# A Nanobody Against Protein Yippee-like

The surface this nanobody covered was a stretch of loop, bordered by helices, strands and a second loop, on protein yippee-like from Sauria. Every structure here came from a model, and effects on binding were predicted from those modelled interfaces rather than measured.

The target sequence: MPSCEPVPPAACLPTKTFRSYLPRCHRTYSCVHCRAHLAKHDELISKSFQGSHGRAYLFNSVVNVGCGPAEQRLLLTGLHSVADIFCESCKTTLGWKYEQAFETSQKYKEGKYIIEMSHMVKDNGWD

The starting nanobody: QLQLVESGGGLVQAGGSMRLSCAASGSGDDLEMGWHRQAPGKQRELVAAILYRGIFFDDSVKGRFTISRDNTKNTVYLQMNSLKVEDTAVYYCARLHPGGGDWTIYWGQGTQVTVSS

This is the structural model for those sequences.
């Protein structure tokens, strides 16, 4: 399973409804379905990815995310081992995690997470 | 329509420096770009990329090349220092763009870099 380290709750966070909360003073993304916190904007690496449901963002780390089994998939940039990821709270599909990239030029993606934009909403810190 | 214009290539002696530029037309949003190179008889390979947050370098150029972006000019620069003969290649910039579960694929026309001993 991927390591998604919890962030300690800030004093101003709402009543706990899922495993981990992100700091309210940061720009964050949440699950579109259940509003579980998923990622900080400061962890966003790239906006230039694509999933089955449109544009996708590559994050260095995420919270409240579970992983399915790793499977090999042939992507535009070559063979990768990826695991689908889902919201741990409501089980909705989010994207995938890169477990292994077989091309050396693609190894920068290993251990990183893709979340499709259609599965998340901007939450704290954007106003 | 999106266009990419590379410039700055040429002939340089080993140990020298050269700066490549890639100007992109179109949207001025958070510019994510990659530099690739293709030596004679080899496949095109990613050399460096500048992402929304972060920079990637191939191991063969780490410490010698730097990459930067000027969003006001919609331009990405590749600064190549301590050049070696094996850096000789056609260098292409590419706009990082969504595609099929991954990224790539608007290419520029390429600019030749030749490093002489």
């Amino acid at each position: 399973m991927p390591s998604c380290e919890p962030v300690p709750p800030a004093a101003c966070l709402p009543t706990k409804t899922f495993r981990s909360y992100l700091p309210r003073c940061h720009r964050t993304y949440s699950c579109v379905h259940c509003r579980a916190h998923l990622a900080k904007h400061d962890e966003l690496i790239s906006k230039s990815f694509q999933g089955s449901h449109g544009r996708a963002y590559l994050f260095n780390s995420v919270v409240n995310v579970g992983c399915g089994p790793a499977e090999q998939r042939l992507l535009l940039t070559g063979l990768h081992s990826v695991a689908d990821i889902f919201c741990e709270s409501c089980k909705t599909t989010l994207g995938w995690k890169y477990e292994q990239a077989f091309e050396t030029s693609q190894k920068y993606k290993e251990g990183k997470y893709i979340i499709e934009m259609s599965h998340m909403v901007k939450d704290n810190g954007w106003d | 329509q999106l266009q990419l214009v590379e410039s700055g290539g040429g002939l340089v002696q080993a140990g020298g420096s050269m700066r490549l530029s890639c100007a992109a037309s179109g949207s001025g949003d958070d510019l994510e770009m990659g530099w690739h190179r293709q030596a004679p008889g080899k496949q095109r390979e990613l050399v460096a990329a500048i992402l929304y947050r972060g920079i990637f370098f191939d191991d063969s150029v780490k410490g010698r090349f730097t990459i930067s972006r000027d969003n006001t000019k919609n331009t990405v620069y590749l600064q190549m220092n301590s050049l070696k003969v094996e850096d000789t290649a056609v260098y292409y910039c590419a706009r990082l763009h969504p595609g099929g579960g991954d990224w790539t694929i608007y290419w520029g026309q390429g600019t030749q870099v030749t490093v002489s001993s």

Residues are numbered sequentially along each chain, with no antibody scheme. Each variant was compared with the parent sequence, meaning the best design up to that point.

## The target's central loop and the nanobody's CDR1 and CDR2

We begin in CDR1, the first of the binder's recognition loops, with Asp30 to Leu. The aspartate formed a salt bridge with target Lys47. The predicted effect on binding was unfavorable. Leucine found no lasting contact, and a new hydrogen bond from binder Glu32 to the backbone of target Ser48 apparently could not replace the charge pair.

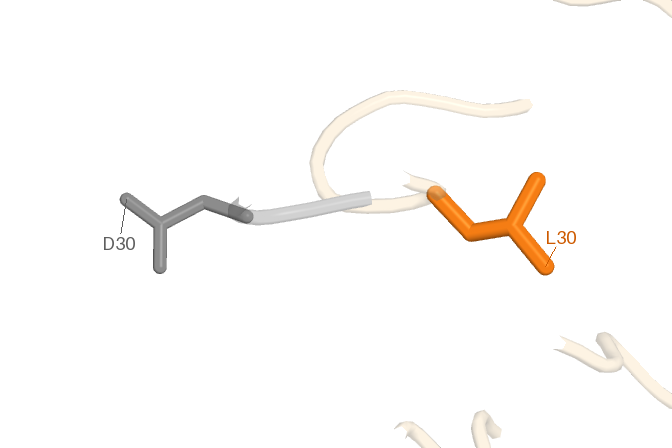
Asp30 to Leu, with the old side chain in gray overlaid on the new pose, the new one in orange, and no target residues (blue in other close-ups) near enough to draw. Each close-up shows one of several predicted models, with close polar atoms joined by dashes; only those that persist from model to model count as bonds in the text.

Next came Tyr52 to Asp, in CDR2. The tyrosine lay against target His41, Leu44 and Lys47, hydrogen-bonded to His41, and shared a backbone hydrogen bond with Ile45. This binder was predicted to be far weaker than the parent sequence. It could not be placed reliably, perhaps because a short acid could not cover the ring's surface.

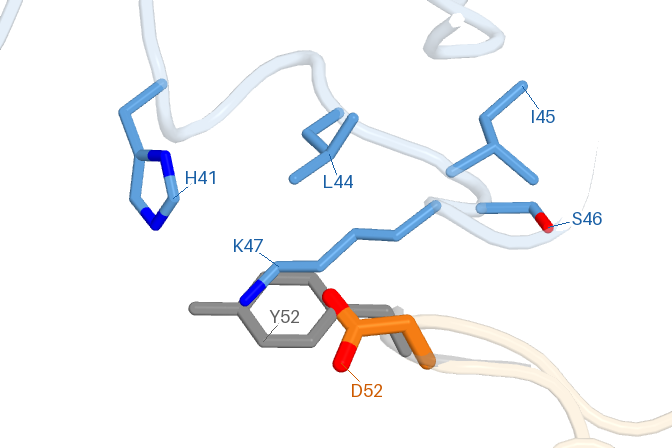
Tyr52 to Asp, beside target His41, Leu44 and Lys47.

Tyr52 to Asn put a neutral amide in place of those same ring contacts. With that swap, the binder ended up much weaker in the prediction. Its placement was again uncertain, suggesting that the trouble went beyond negative charge.

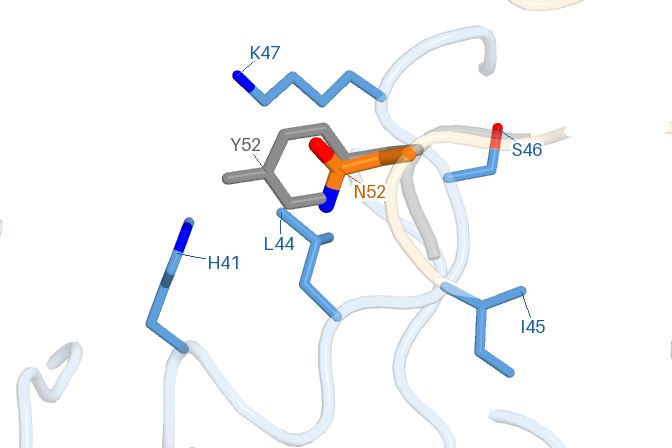
Tyr52 to Asn, with target His41 and Leu44 through Lys47.

Tyr52 to Trp offered that patch a larger ring. Put simply, this binder was expected to stick far less tightly. Tryptophan kept the packing and the backbone bond, and binder Glu32 gained a bond to the backbone of target Ser48, but the hydrogen bond to target His41 disappeared. Tyrosine's hydroxyl, or its exact shape, probably mattered.

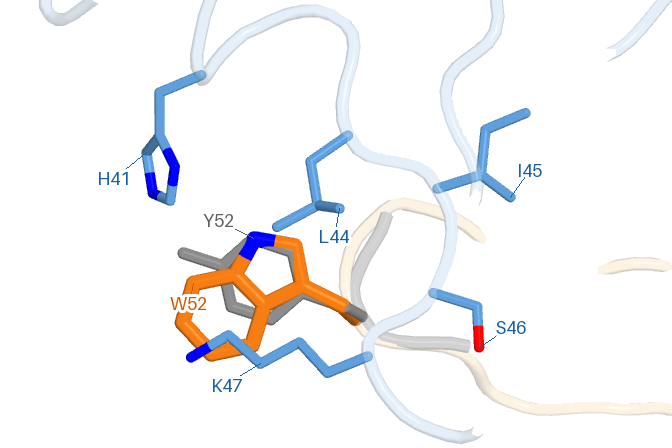
Tyr52 to Trp, near target His41, Leu44 and Lys47.

Back in CDR1, Asp30 to Met replaced the charged partner of target Lys47 with a flexible, nonpolar chain. Predicted affinity was reduced. Methionine made no steady contact, although binder Glu32 again bonded to the backbone of target Ser48, and binder Leu46 met target Tyr108. As with leucine, the missing salt bridge was the likely cost.

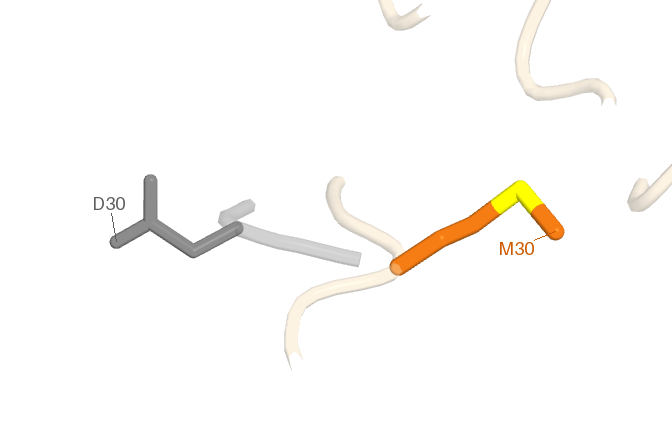
Asp30 to Met, with the earlier binder overlaid on the new pose.

## The edges of the central loop and the flanking helices

In CDR3, Gly100 to Tyr added a ring where glycine had only grazed target Gln50 and Leu76. For this variant, the computed binding strength stayed about level, so the parent sequence was retained. Tyrosine rested on target Gly51 and Ser52 and hydrogen-bonded to the latter, while binder Pro98 and Gly99 also gained contacts. Why these brought no benefit was unclear.

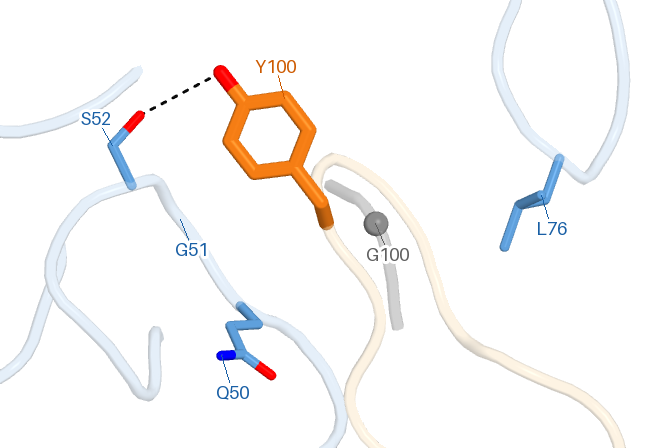
Gly100 to Tyr, with target Gln50, Gly51, Ser52 and Leu76.

Tyr52 to Arg exchanged the ring lying on target His41, Leu44 and Lys47 for a long, positive side chain. The modelled effect on binding was strongly unfavorable. No dependable arrangement emerged. Losing tyrosine's fit was again the likely cause, possibly compounded by repulsion from target Lys47.

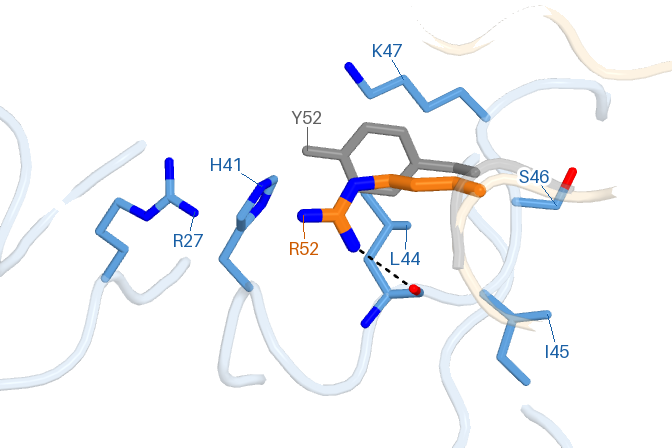
Tyr52 to Arg, among target Arg27, His41, Leu44 and Lys47.

Next door, Leu51 to Lys changed a residue nestled against target Ile45 and Tyr108. The lysine binder came out far weaker than the parent sequence in the prediction. Its position was unresolved, plausibly because burying a charge against hydrophobic side chains is costly.

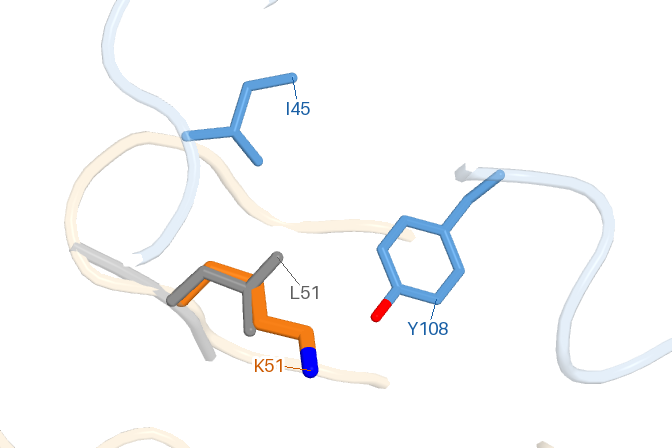
Leu51 to Lys, beside target Ile45 and Tyr108.

Then came Arg53 to Lys. Although near the like charge of target Arg27, the arginine hydrogen-bonded to the backbone of target His41 and Leu44, leaned on Asp42, and paired its own backbone with Ile45. Swapping in lysine left a weaker predicted binder. Lysine kept the Ile45 pairing and bonded to the Asp42 backbone, but lost His41 and Leu44. Charge alone apparently could not replace arginine's branched array of hydrogen-bond donors.

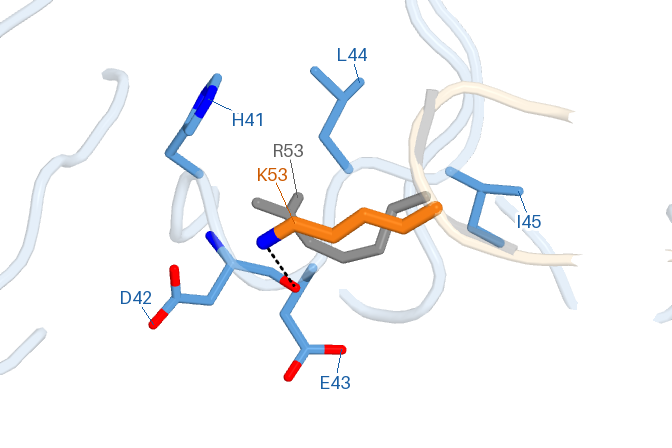
Arg53 to Lys, with target His41 through Ile45.

Arg53 to Ile replaced that same backbone-binding side chain with a branched hydrocarbon. In short, the binder was predicted to hold on much less tightly. It had no trustworthy placement, probably because isoleucine's side chain could donate no hydrogen bonds.

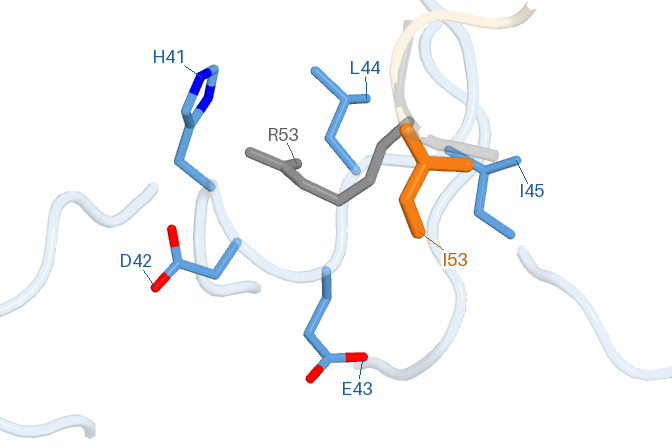
Arg53 to Ile, near target His41, Asp42 and Leu44.

In CDR3, Asp102 to Asn neutralized a residue that touched and hydrogen-bonded to target Thr77 and formed a salt bridge with Lys109. Computed affinity was essentially unchanged, and the mutation was not kept. The binder shifted, leaving asparagine just brushing target Gln50 and Gly51. Binder Pro98 gained packing on target Phe49 and a backbone hydrogen bond to Lys109, which may have compensated.

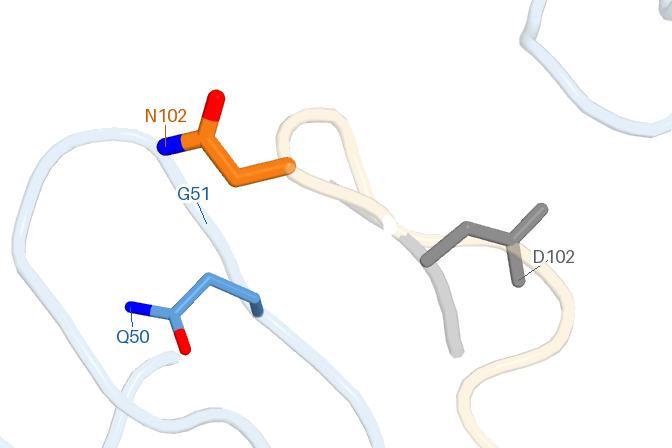
Asp102 to Asn, near target Gln50 and Gly51, with the earlier binder overlaid on the new pose.

Arg53 to Asp reversed the charge of the side chain that reached target His41, Asp42 and Leu44. For this variant, predicted binding strength shrank sharply. No reliable complex emerged. Aspartate lacked arginine's reach and donors, and may also have been repelled by target Asp42 and Glu43.

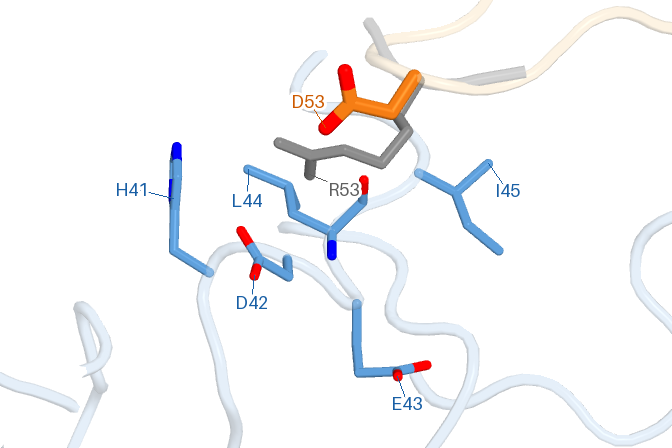
Arg53 to Asp, laid onto the earlier pose beside target His41 through Ile45.

## Around target Phe49 and Tyr108

Trp103 to Tyr changed the CDR3 ring that rested on target Ser48, Phe49 and Tyr108. The predicted effect on binding was favorable, and this variant became the parent sequence. Tyrosine packed against target Phe49, Thr77 and Lys109 and hydrogen-bonded to Gln106. Binder Pro98 also reached target Ser48, and binder Asp102 paired backbones with target Gln50. A smaller ring with a polar tip seemed to suit this partly polar site.

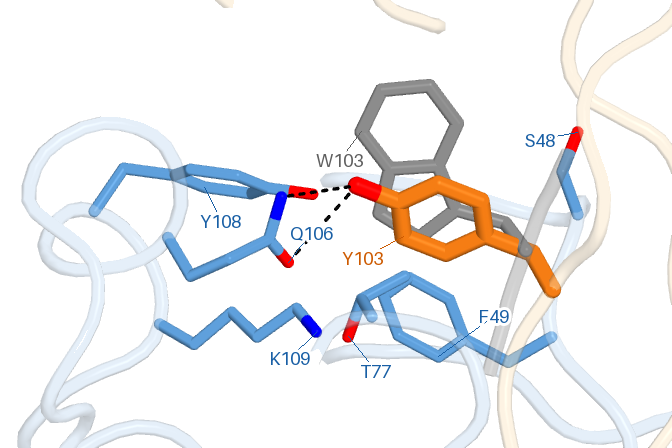
Trp103 to Tyr, among target Phe49, Thr77, Gln106, Tyr108 and Lys109.

On that background, His97 to Asn altered a residue that only skimmed target Ser48. This binder was predicted to be comparable to the parent sequence, and was not carried forward. Asparagine made the same glancing contact, suggesting that neither residue contributed much there.

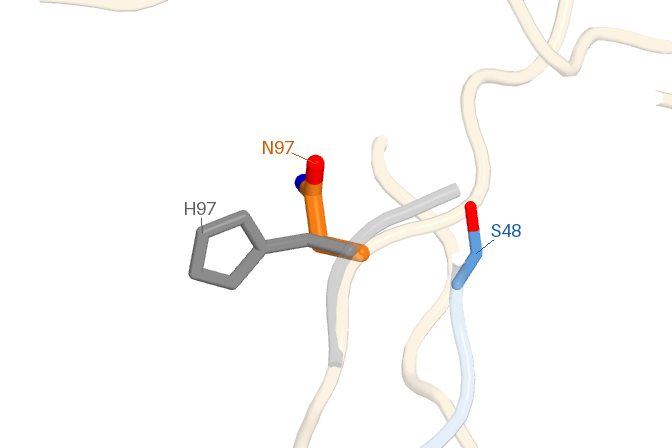
His97 to Asn, beside target Ser48.

Pro98 to Gln replaced a rigid residue sitting against target Ser48 and Arg55. With glutamine swapped in, modelled binding ended up weaker. Yet it hydrogen-bonded along the backbone of target Lys47 through Phe49 and packed more widely. The contacts did not explain the loss, though proline may have held CDR3 in a useful shape.

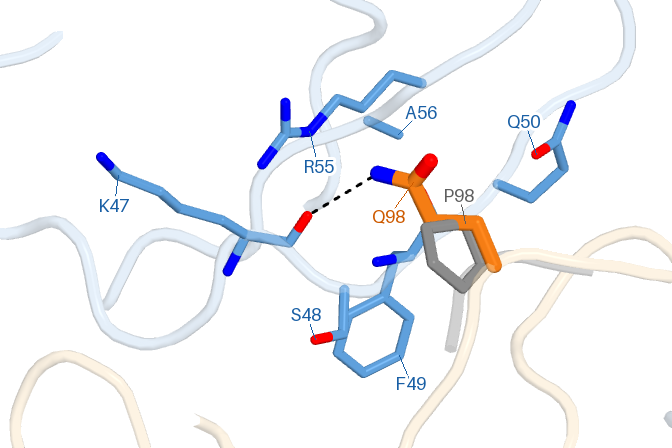
Pro98 to Gln, with target Lys47 through Gln50 and Arg55.

## The CDR2 side of the interface

Arg53 to Val shortened a side chain that now bonded to the backbone of target His41, Asp42 and Leu44. Put simply, the binder was expected to grip far less tightly. Valine touched target Leu44 and kept the backbone pairing with Ile45, but arginine's other hydrogen bonds were gone, which probably accounted for the drop.

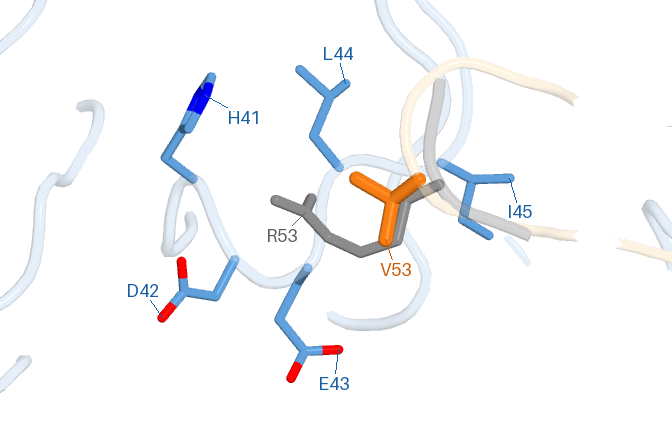
Arg53 to Val, with target His41 through Ile45.

Phe56 to Leu trimmed a residue that, in the parent sequence, lay against target Ile45 and Tyr108. Predicted affinity improved, and the mutation was kept. Leucine retained only Tyr108, and binder Tyr103 lost its packing on target Lys109. A smaller side chain may have fitted more comfortably, but the contacts alone did not explain the gain.

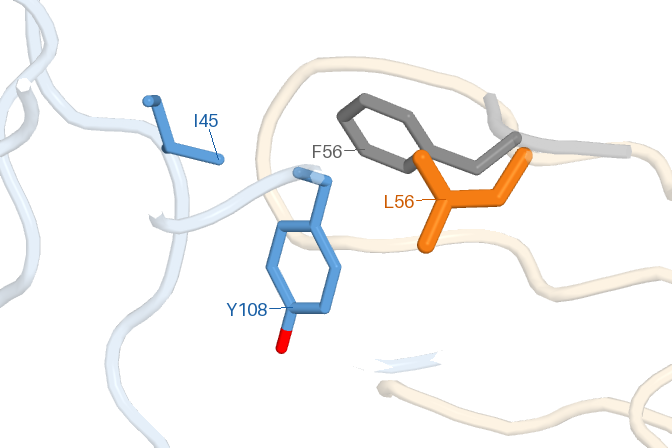
Phe56 to Leu, beside target Ile45 and Tyr108.

## The whole interface

The best design carried Trp103 to Tyr and Phe56 to Leu. It was predicted to bind far better than the starting nanobody, with a confidently modelled interface.

Its sequence: QLQLVESGGGLVQAGGSMRLSCAASGSGDDLEMGWHRQAPGKQRELVAAILYRGILFDDSVKGRFTISRDNTKNTVYLQMNSLKVEDTAVYYCARLHPGGGDYTIYWGQGTQVTVSS

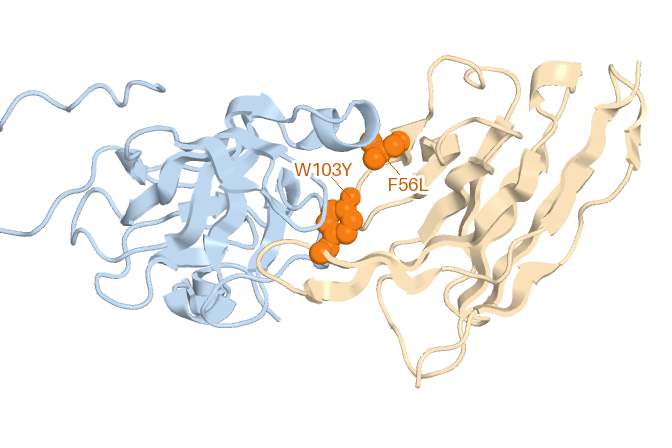
The final complex, with the target pale blue, the binder pale orange, and the side chains changed from the start as orange spheres.

So what did this target want from a binder? In CDR2, the predictions favored hydrophobic Leu51 and Leu56 against target Tyr108, the ring and hydroxyl of Tyr52 beside target His41, and Arg53 donating hydrogen bonds to the target backbone. In CDR1, they favored acidic Asp30 opposite target Lys47. Binder Glu32 bonded to the same loop, though it was never varied. In CDR3, they favored proline at 98 and tyrosine at 103, while positions 97, 100 and 102 each tolerated the one mutation tried.

The predictions argued against replacing binder Tyr52 or Arg53, even with similar residues, putting lysine at 51, or making position 30 nonpolar. They also cautioned against choosing a side chain simply because it touched more of the target.